Client: The target is a DUF1579 domain-containing protein from Nonomuraea: MHAGDEFTPPRPDPALRRLDFLVGTWSLTGQFDSTGETGAELRGTATFRWLPGGFFLVHHWSRTFHLDGHLVQDIGYEFYDYIPETDAYRSHFFTNLGGYDETGNKYLGHFDGPELVLIGPVRTTSRPHPDGTITQHTDLPAGPGQWIPWLHTQLHRTG

The starting design is a 92-residue minibinder: MPRLIRINIHIRLRKRAKNPVENIILLTERSPDGRRFLILTIPATPEAIEYNLARLRPATRRAVRLAIDEARERAEREDDVVLRRTYEVEDD

In silico complex, binder last:
């Protein structure tokens, strides 16, 4: 190093700013598309916060639902970043219900207009609304390029 | 010593389902040391089953097929089948 050089700290890619709509504390309600299960509603909370440095958005959730009378509690963490080489968002998730192997605990994402579309073990589409809410659709994989709607979730800001 | 994995399978088959996801398979796969997990929800259509089963380890695929076959046999006689099975198998 010589006297004229300055360290320029790494900065996060500007594309990460598109995830800012998620930041905050949220209450969750969701409804499964299964019409045969009374009380199969999902409820919970979520937070989205940037790690210091701005390279990773951290999503933490705690949500519950019933499956045939059994209470399921799903608590987890998900970390979002961005891959400039492919112009793709990416997340990795970890849950108390267990993780997938190397191919199953990851999402790749892109925006379709205002909607964030994440594709991994399921497909999740998140849409912000002018009233400050976020709606999400979750679809199950049914074949190559084939998806079947499964869960609808609404996020309401609480902080 | 063989490494055992625990496979939990939950199957819902309704004869008069109007929505494809009313008929589902929920699969969990877990090693005793907790380092290997799988959670997979499969729509119980023939096409979705074959697509998703191709992504499973052989031992897990065999267990899921056994449970599906049993649930389908019951569905010949019952309008709403809920089947739960737990298997412990050698990891292959």
């Amino acid at each position: 190093m010589h006297a004229g050089d300055e360290f320029t700290p790494p900065r996060p890619d500007p594309a990460l700013r598109r995830l800012d709509f998620l930041v905050g504390t949220w209450s969750l309600t969701g409804q499964f598309d299964s019409t045969g299960e009374t009380g199969a509603e999902l409820r919970g909370t979520a937070t989205f916060r940037w790690l210091p440095g701005g390279f990773f958005l951290v999503h933490h959730w705690s949500r519950t639902f019933h499956l045939d009378g059994h209470l399921v509690q799903d608590i987890g963490y998900e970390f979002y970043d961005y891959i400039p080489e492919t112009d793709a968002y990416r997340s990795h998730f970890f849950t108390n219900l267990g993780g997938y192997d190397e191919t199953g605990n990851k999402y790749l994402g892109h925006f379709d207009g205002p909607e964030l579309v994440l594709i991994g073990p399921v497909r999740t589409t998140s849409r912000p609304h002018p009233d400050g809410t976020i709606t999400q659709h979750t679809d199950l994989p049914a074949g190559p390029g084939q998806w079947i709607p499964w869960l609808h979730t609404q996020l309401h800001r609480t902080g | 010593m063989p490494r055992l994995i625990r496979i939990n399978i939950h199957i819902r088959l309704r004869k008069r389902a109007k929505n494809p996801v009313e008929n589902i398979i929920l699969l969990t796969e877990r090693s005793p040391d907790g380092r290997r997990f799988l959670i997979l929800t499969i729509p119980a259509t023939p096409e979705a089953i074959e697509y998703n089963l191709a992504r499973l380890r052989p031992a897990t695929r065999r267990a899921v097929r056994l449970a599906i076959d049993e649930a389908r046999e019951r569905a010949e006689r019952e309008d709403d089948v809920v089947l739960r099975r737990t298997y412990e198998v050698e990891d292959d």

How does it sit?

Consultant: All structures and binding outcomes here are predictions, not measurements. The binder's third strand lays F37, I39, T41 and P43 across target L97 to G99, L140, I148 and W150. Its first helix meets target P141 to P144, while its R12 forms salt bridges with target E37 and D68.

Client: Each step builds on the best design so far, the incumbent. The first changes binder F to N at position 37, which rests on target G98 and G99. How well does it bind?

Consultant: Probably about as well as before. Asparagine keeps those contacts, with backbone hydrogen bonds to target G99 and Y100, so the ring seems dispensable here. The starting design stays.

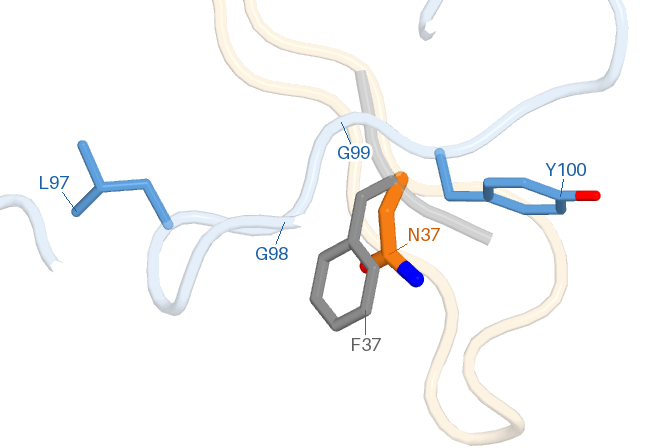
F to N at position 37 near target L97 to Y100, with the old side chain gray, the new orange and the target blue. The close-ups each come from a single predicted structure, whose polar contacts are dashed; the text follows the consensus of the predictions, so the two can differ.

Client: Could L to Q at position 38, a third-strand residue without steady target contact, cost some grip?

Consultant: No, the predicted grip tightens, making this the incumbent. Glutamine only grazes target Y100, but binder F37 now packs against that tyrosine. The benefit may be indirect.

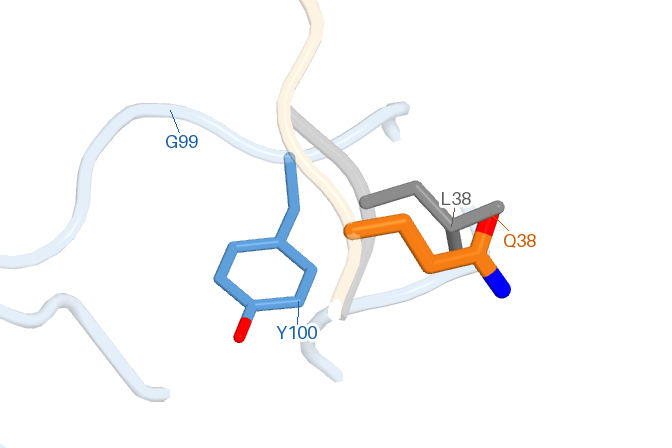
L to Q at position 38, beside target G99 and Y100.

Client: Next come V to I at position 21, D to R at 33, T to G at 45 and R to L at 72. Only V21 has steady contacts, with target D33, S34 and I148. What is the expected outcome?

Consultant: Probably greatly diminished binding. I21 trades target D33 for P149, and binder F37 loses target G98 and Y100. The other changed residues still make no steady contact, so the cause is unclear.

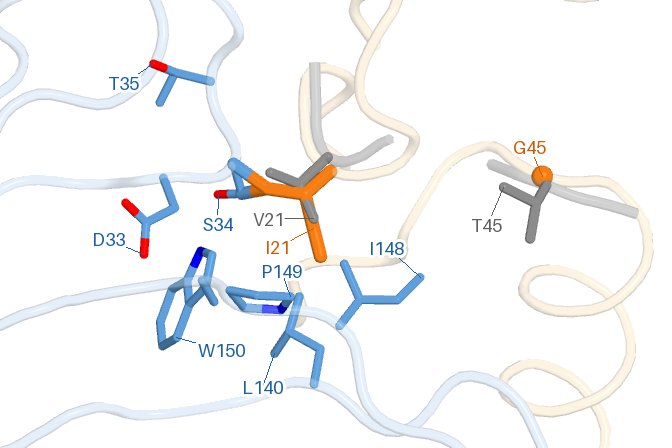
V to I at position 21 and T to G at 45, with target D33 to T35, L140 and I148 to W150.

Client: Consider V to A at position 21, E to Q at 22, R to W at 35 and R to K at 36. Beside V21, binder E22 touches target S34; R35 brushes target G99 and Y100, and R36 pairs with target D101. Which binds more tightly, variant or incumbent?

Consultant: The incumbent, by a wide predicted margin. The pose shifts: Q22 reaches target T35, W35 meets target L97 and K36 keeps the salt bridge. But A21 hardly reaches target I148, and binder T41 leaves target W150. Weaker hydrophobic packing may outweigh the gains.

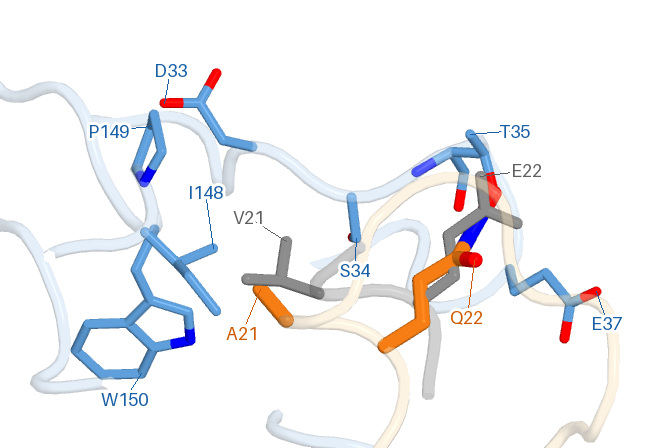
V to A at position 21 and E to Q at 22, with target D33 to T35, E37 and I148 to W150.

Client: Take P to K at position 20, F to Y at 37, P to K at 43 and E to A at 47. Both prolines touch target I148, P43 also meets L140, F37 covers target L97 to Y100, and E47 skims target A142. Worth keeping?

Consultant: No, predicted binding declines sharply, and no reliable pose emerges. Lysines may suit that hydrophobic patch poorly, though no change is tested alone.

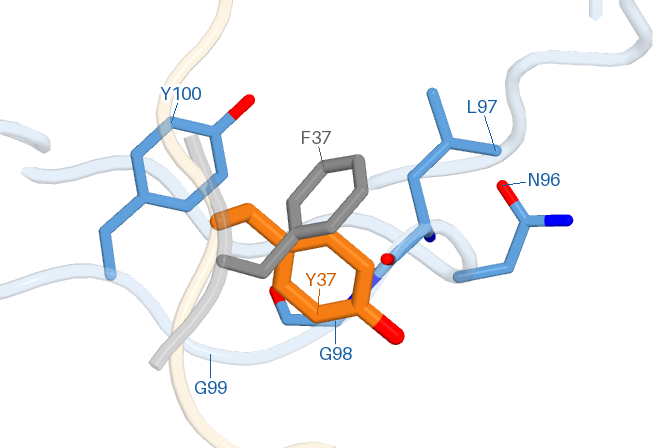
F to Y at position 37, laid onto the earlier pose near target N96 to Y100.

Client: After R to A at position 35 and Q to E at 38, both lightly touching target Y100, how well does it bind?

Consultant: Probably far less well. A35 still brushes the target, while E38 puts a negative charge near target D101. Repulsion is plausible, and removing the arginine could add to it.

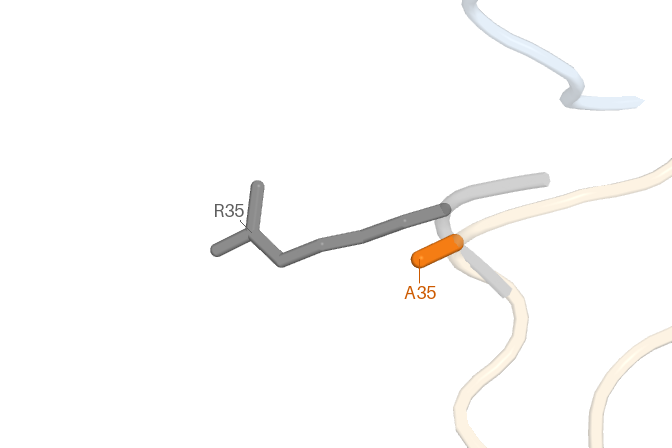
R to A at position 35, with no target residue close enough to draw.

Client: Could T to R at position 41, which lies against target L140 and W150, cost some grip?

Consultant: Yes, the predicted grip loosens greatly. Arginine keeps both contacts but finds no charged partner. Binder R12 loses its salt bridge to target D68, and F37 leaves target Y100. In this pose, the long, charged side chain may be hard to accommodate.

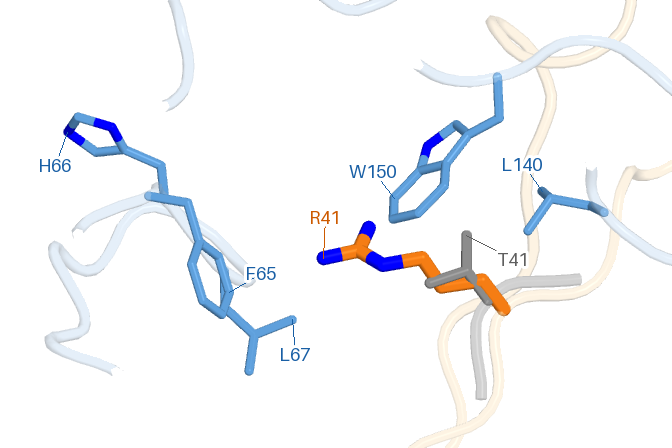
T to R at position 41, with target F65 to L67, L140 and W150.

Client: Now L to I at position 26, R to Y at 35, E to G at 47 and N to A at 52. L26 touches target L67, R35 and E47 make glancing contacts, and N52 hydrogen-bonds to the backbone of target P141. What should I expect?

Consultant: Probably much diminished binding, with no dependable pose. Alanine cannot make that side-chain hydrogen bond, and glycine may weaken the helix, but their effects cannot be separated.

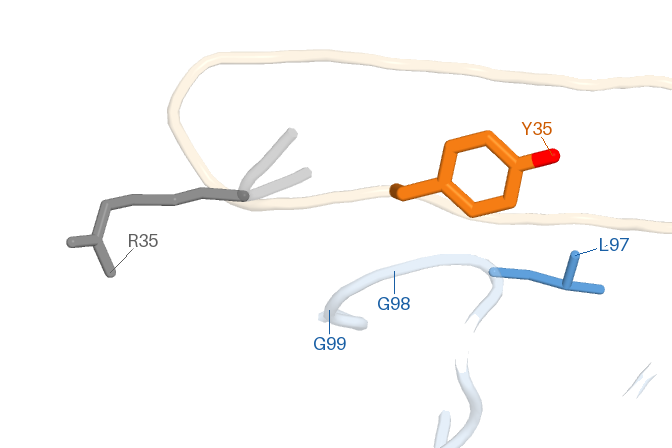
R to Y at position 35, laid onto the earlier pose near target L97 to G99.

Client: Compare the incumbent with A to V at position 17 plus E to V at 22. Loop residue A17 has no steady contact, and E22 touches target S34. Which binds more tightly?

Consultant: The variant is predicted to, and becomes the incumbent. V17 packs against target T35, while V22 has no steady partner. The pose shifts, bringing binder N23 and I39 onto target L67 and taking P20 off target I148. The new seating may explain the gain, which belongs to the pair.

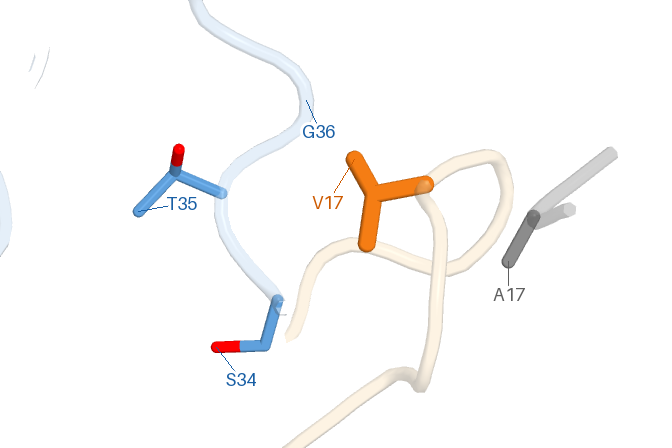
A to V at position 17, beside target S34 to G36.

Client: Suppose we adopt V to F at position 22, T to S at 28, T to R at 41 and R to L at 72. Only T41 has steady contacts, still target L140 and W150. Worth keeping?

Consultant: Yes, predicted binding improves, so all four carry forward. R41 keeps that packing and now forms a salt bridge with target E37. The other three remain without steady contacts, but binder V21 gains target L140, and E47 hydrogen-bonds to target Q146. The earlier shift may let arginine find the partner it lacked, though the accompanying changes could also matter.

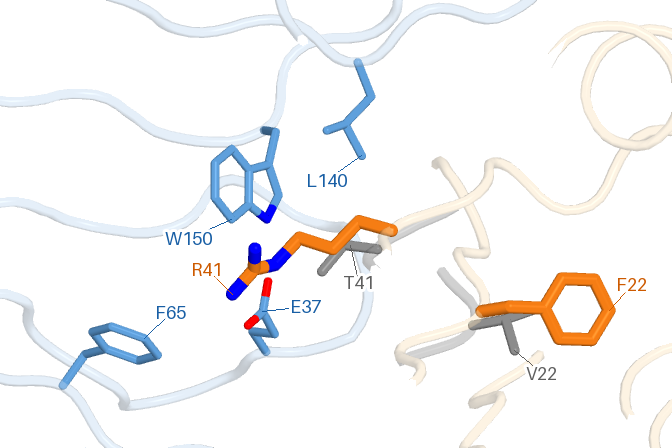
T to R at position 41 and V to F at 22, with target E37, F65, L140 and W150.

Client: Next are N to D at position 19 and R to Q at 41. N19 shares a backbone hydrogen bond with target S34 and touches I148, while R41 has the contacts just described. How well does this bind?

Consultant: Probably less well. Q41 preserves the packing without the salt bridge, and D19 loses the hydrogen bond and only grazes target I148. Either loss could contribute.

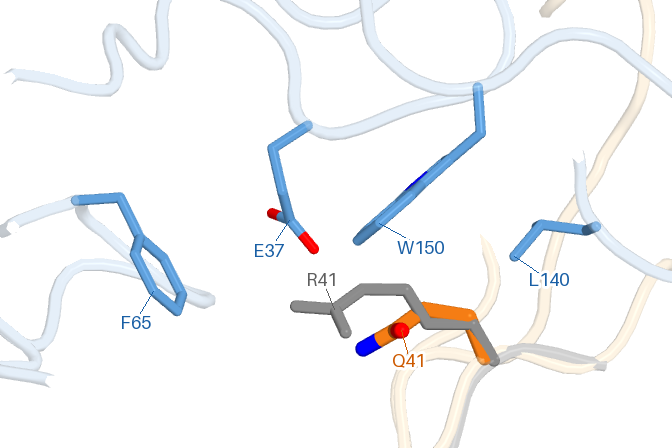
R to Q at position 41, with target E37, F65, L140 and W150.

Client: Take R to E at position 14, N to G at 19, F to N at 37 and R to K at 55. R14 bonds to target G36, N19 to S34, and R55 to E102 and G120; F37 rests on target L97. Could these cost some grip?

Consultant: Yes, the modelled grip loosens greatly. N37 hydrogen-bonds to the target backbone, but E14, G19 and K55 lose their predecessors' bonds. Since asparagine at 37 is tolerated in the first step, those losses seem likelier causes.

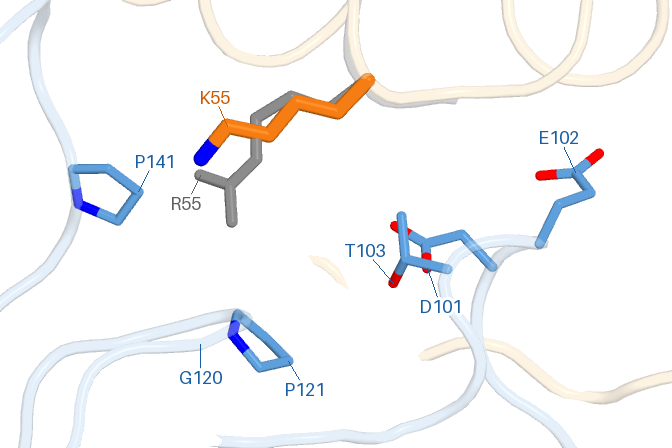
R to K at position 55, with target D101 to T103, G120, P121 and P141.

Client: Consider E to Q at position 29, R to A at 35, I to L at 39 and R to E at 57. E29 and R35 have no steady contacts, I39 touches target L67, and R57 bonds to target Y100 and E102. What is the expected outcome?

Consultant: Probably diminished binding. Q29 and A35 stay clear, L39 leaves target L67 and just brushes L97, and E57 loses its hold. Lost packing may matter, as may placing glutamate near an acidic loop.

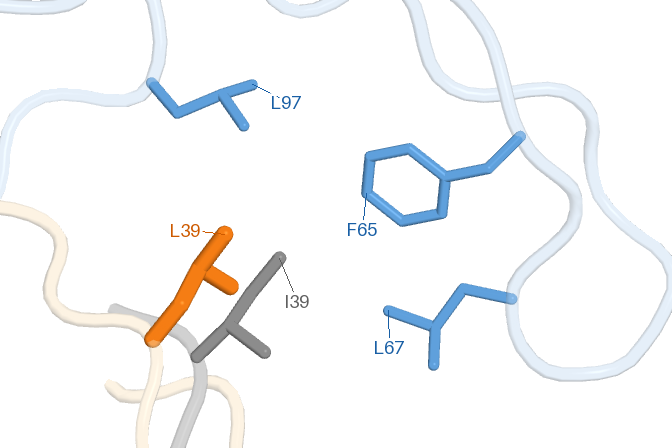
I to L at position 39, with target F65, L67 and L97.

Client: Which binds more tightly, the incumbent or E to F at position 47? That glutamate touches target G143 and hydrogen-bonds to Q146.

Consultant: The incumbent is predicted to, by far. Phenylalanine lies along target A142 to P144 without the hydrogen bond. Binder Y51 moves toward target P121, A48 leaves A142, and R41 leaves L140. The ring seems to unseat the helix.

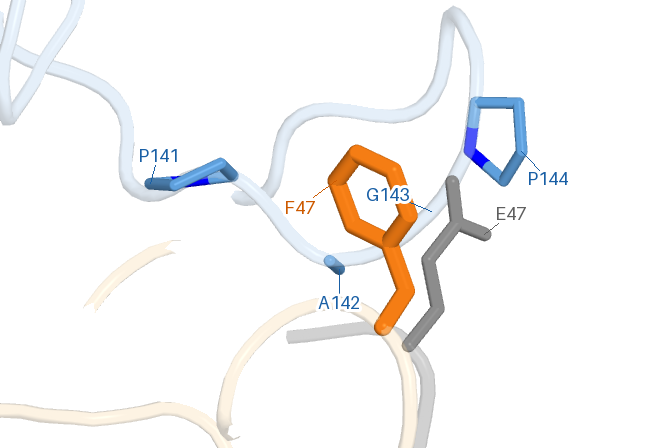
E to F at position 47 near target P141 to P144, with the old binder laid onto the new pose.

Client: Would R to A at position 12, which forms a salt bridge with target D68, be worth keeping?

Consultant: Not especially; predicted binding barely changes, and the incumbent stays. Alanine only grazes target D68, and binder R14 and V17 lose target G36, suggesting these contacts are dispensable.

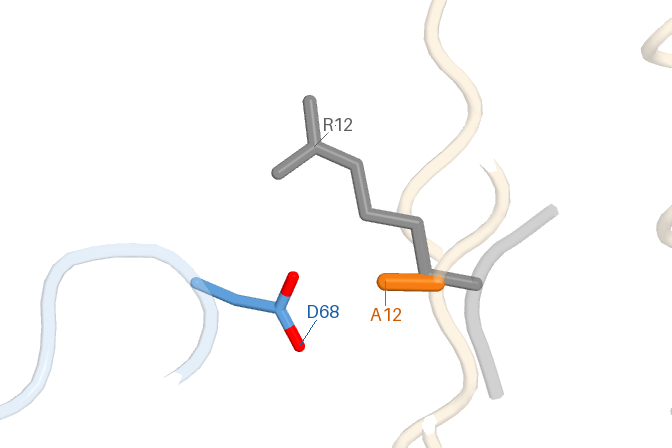
R to A at position 12, beside target D68.

Client: Which design is best overall?

Consultant: The one from step ten, predicted to bind far better than the start, with a confidently modelled interface. It carries V17, F22, S28, Q38, R41 and L72: MPRLIRINIHIRLRKRVKNPVFNIILLSERSPDGRRFQILRIPATPEAIEYNLARLRPATRRAVRLAIDEALERAEREDDVVLRRTYEVEDD

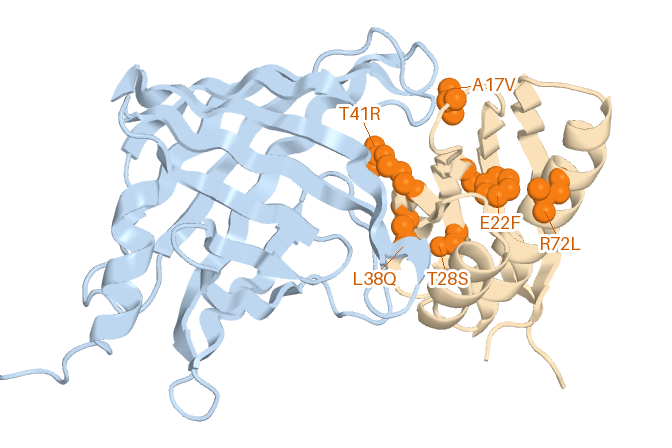
The final complex, target pale blue and binder pale orange, with side chains that differ from the start as orange spheres.

Client: What does this target want from a binder?

Consultant: The predictions favor compact hydrophobic side chains: binder V21 and P43 at target L140, I39 at L67 and V17 at T35. Arginine suits position 41 when it can reach target E37. In the helix, they favor Y51 along target P141 to P144, with E47 and N52 supplying hydrogen bonds. N19, R55 and R57 also look worth preserving, although most of this evidence comes from grouped changes. Positions 12 and 37 appear more forgiving.

They argue against a bulky ring at 47, an unpaired charge on the hydrophobic patch, and acidic side chains at 38 or 57, near target D101 and E102.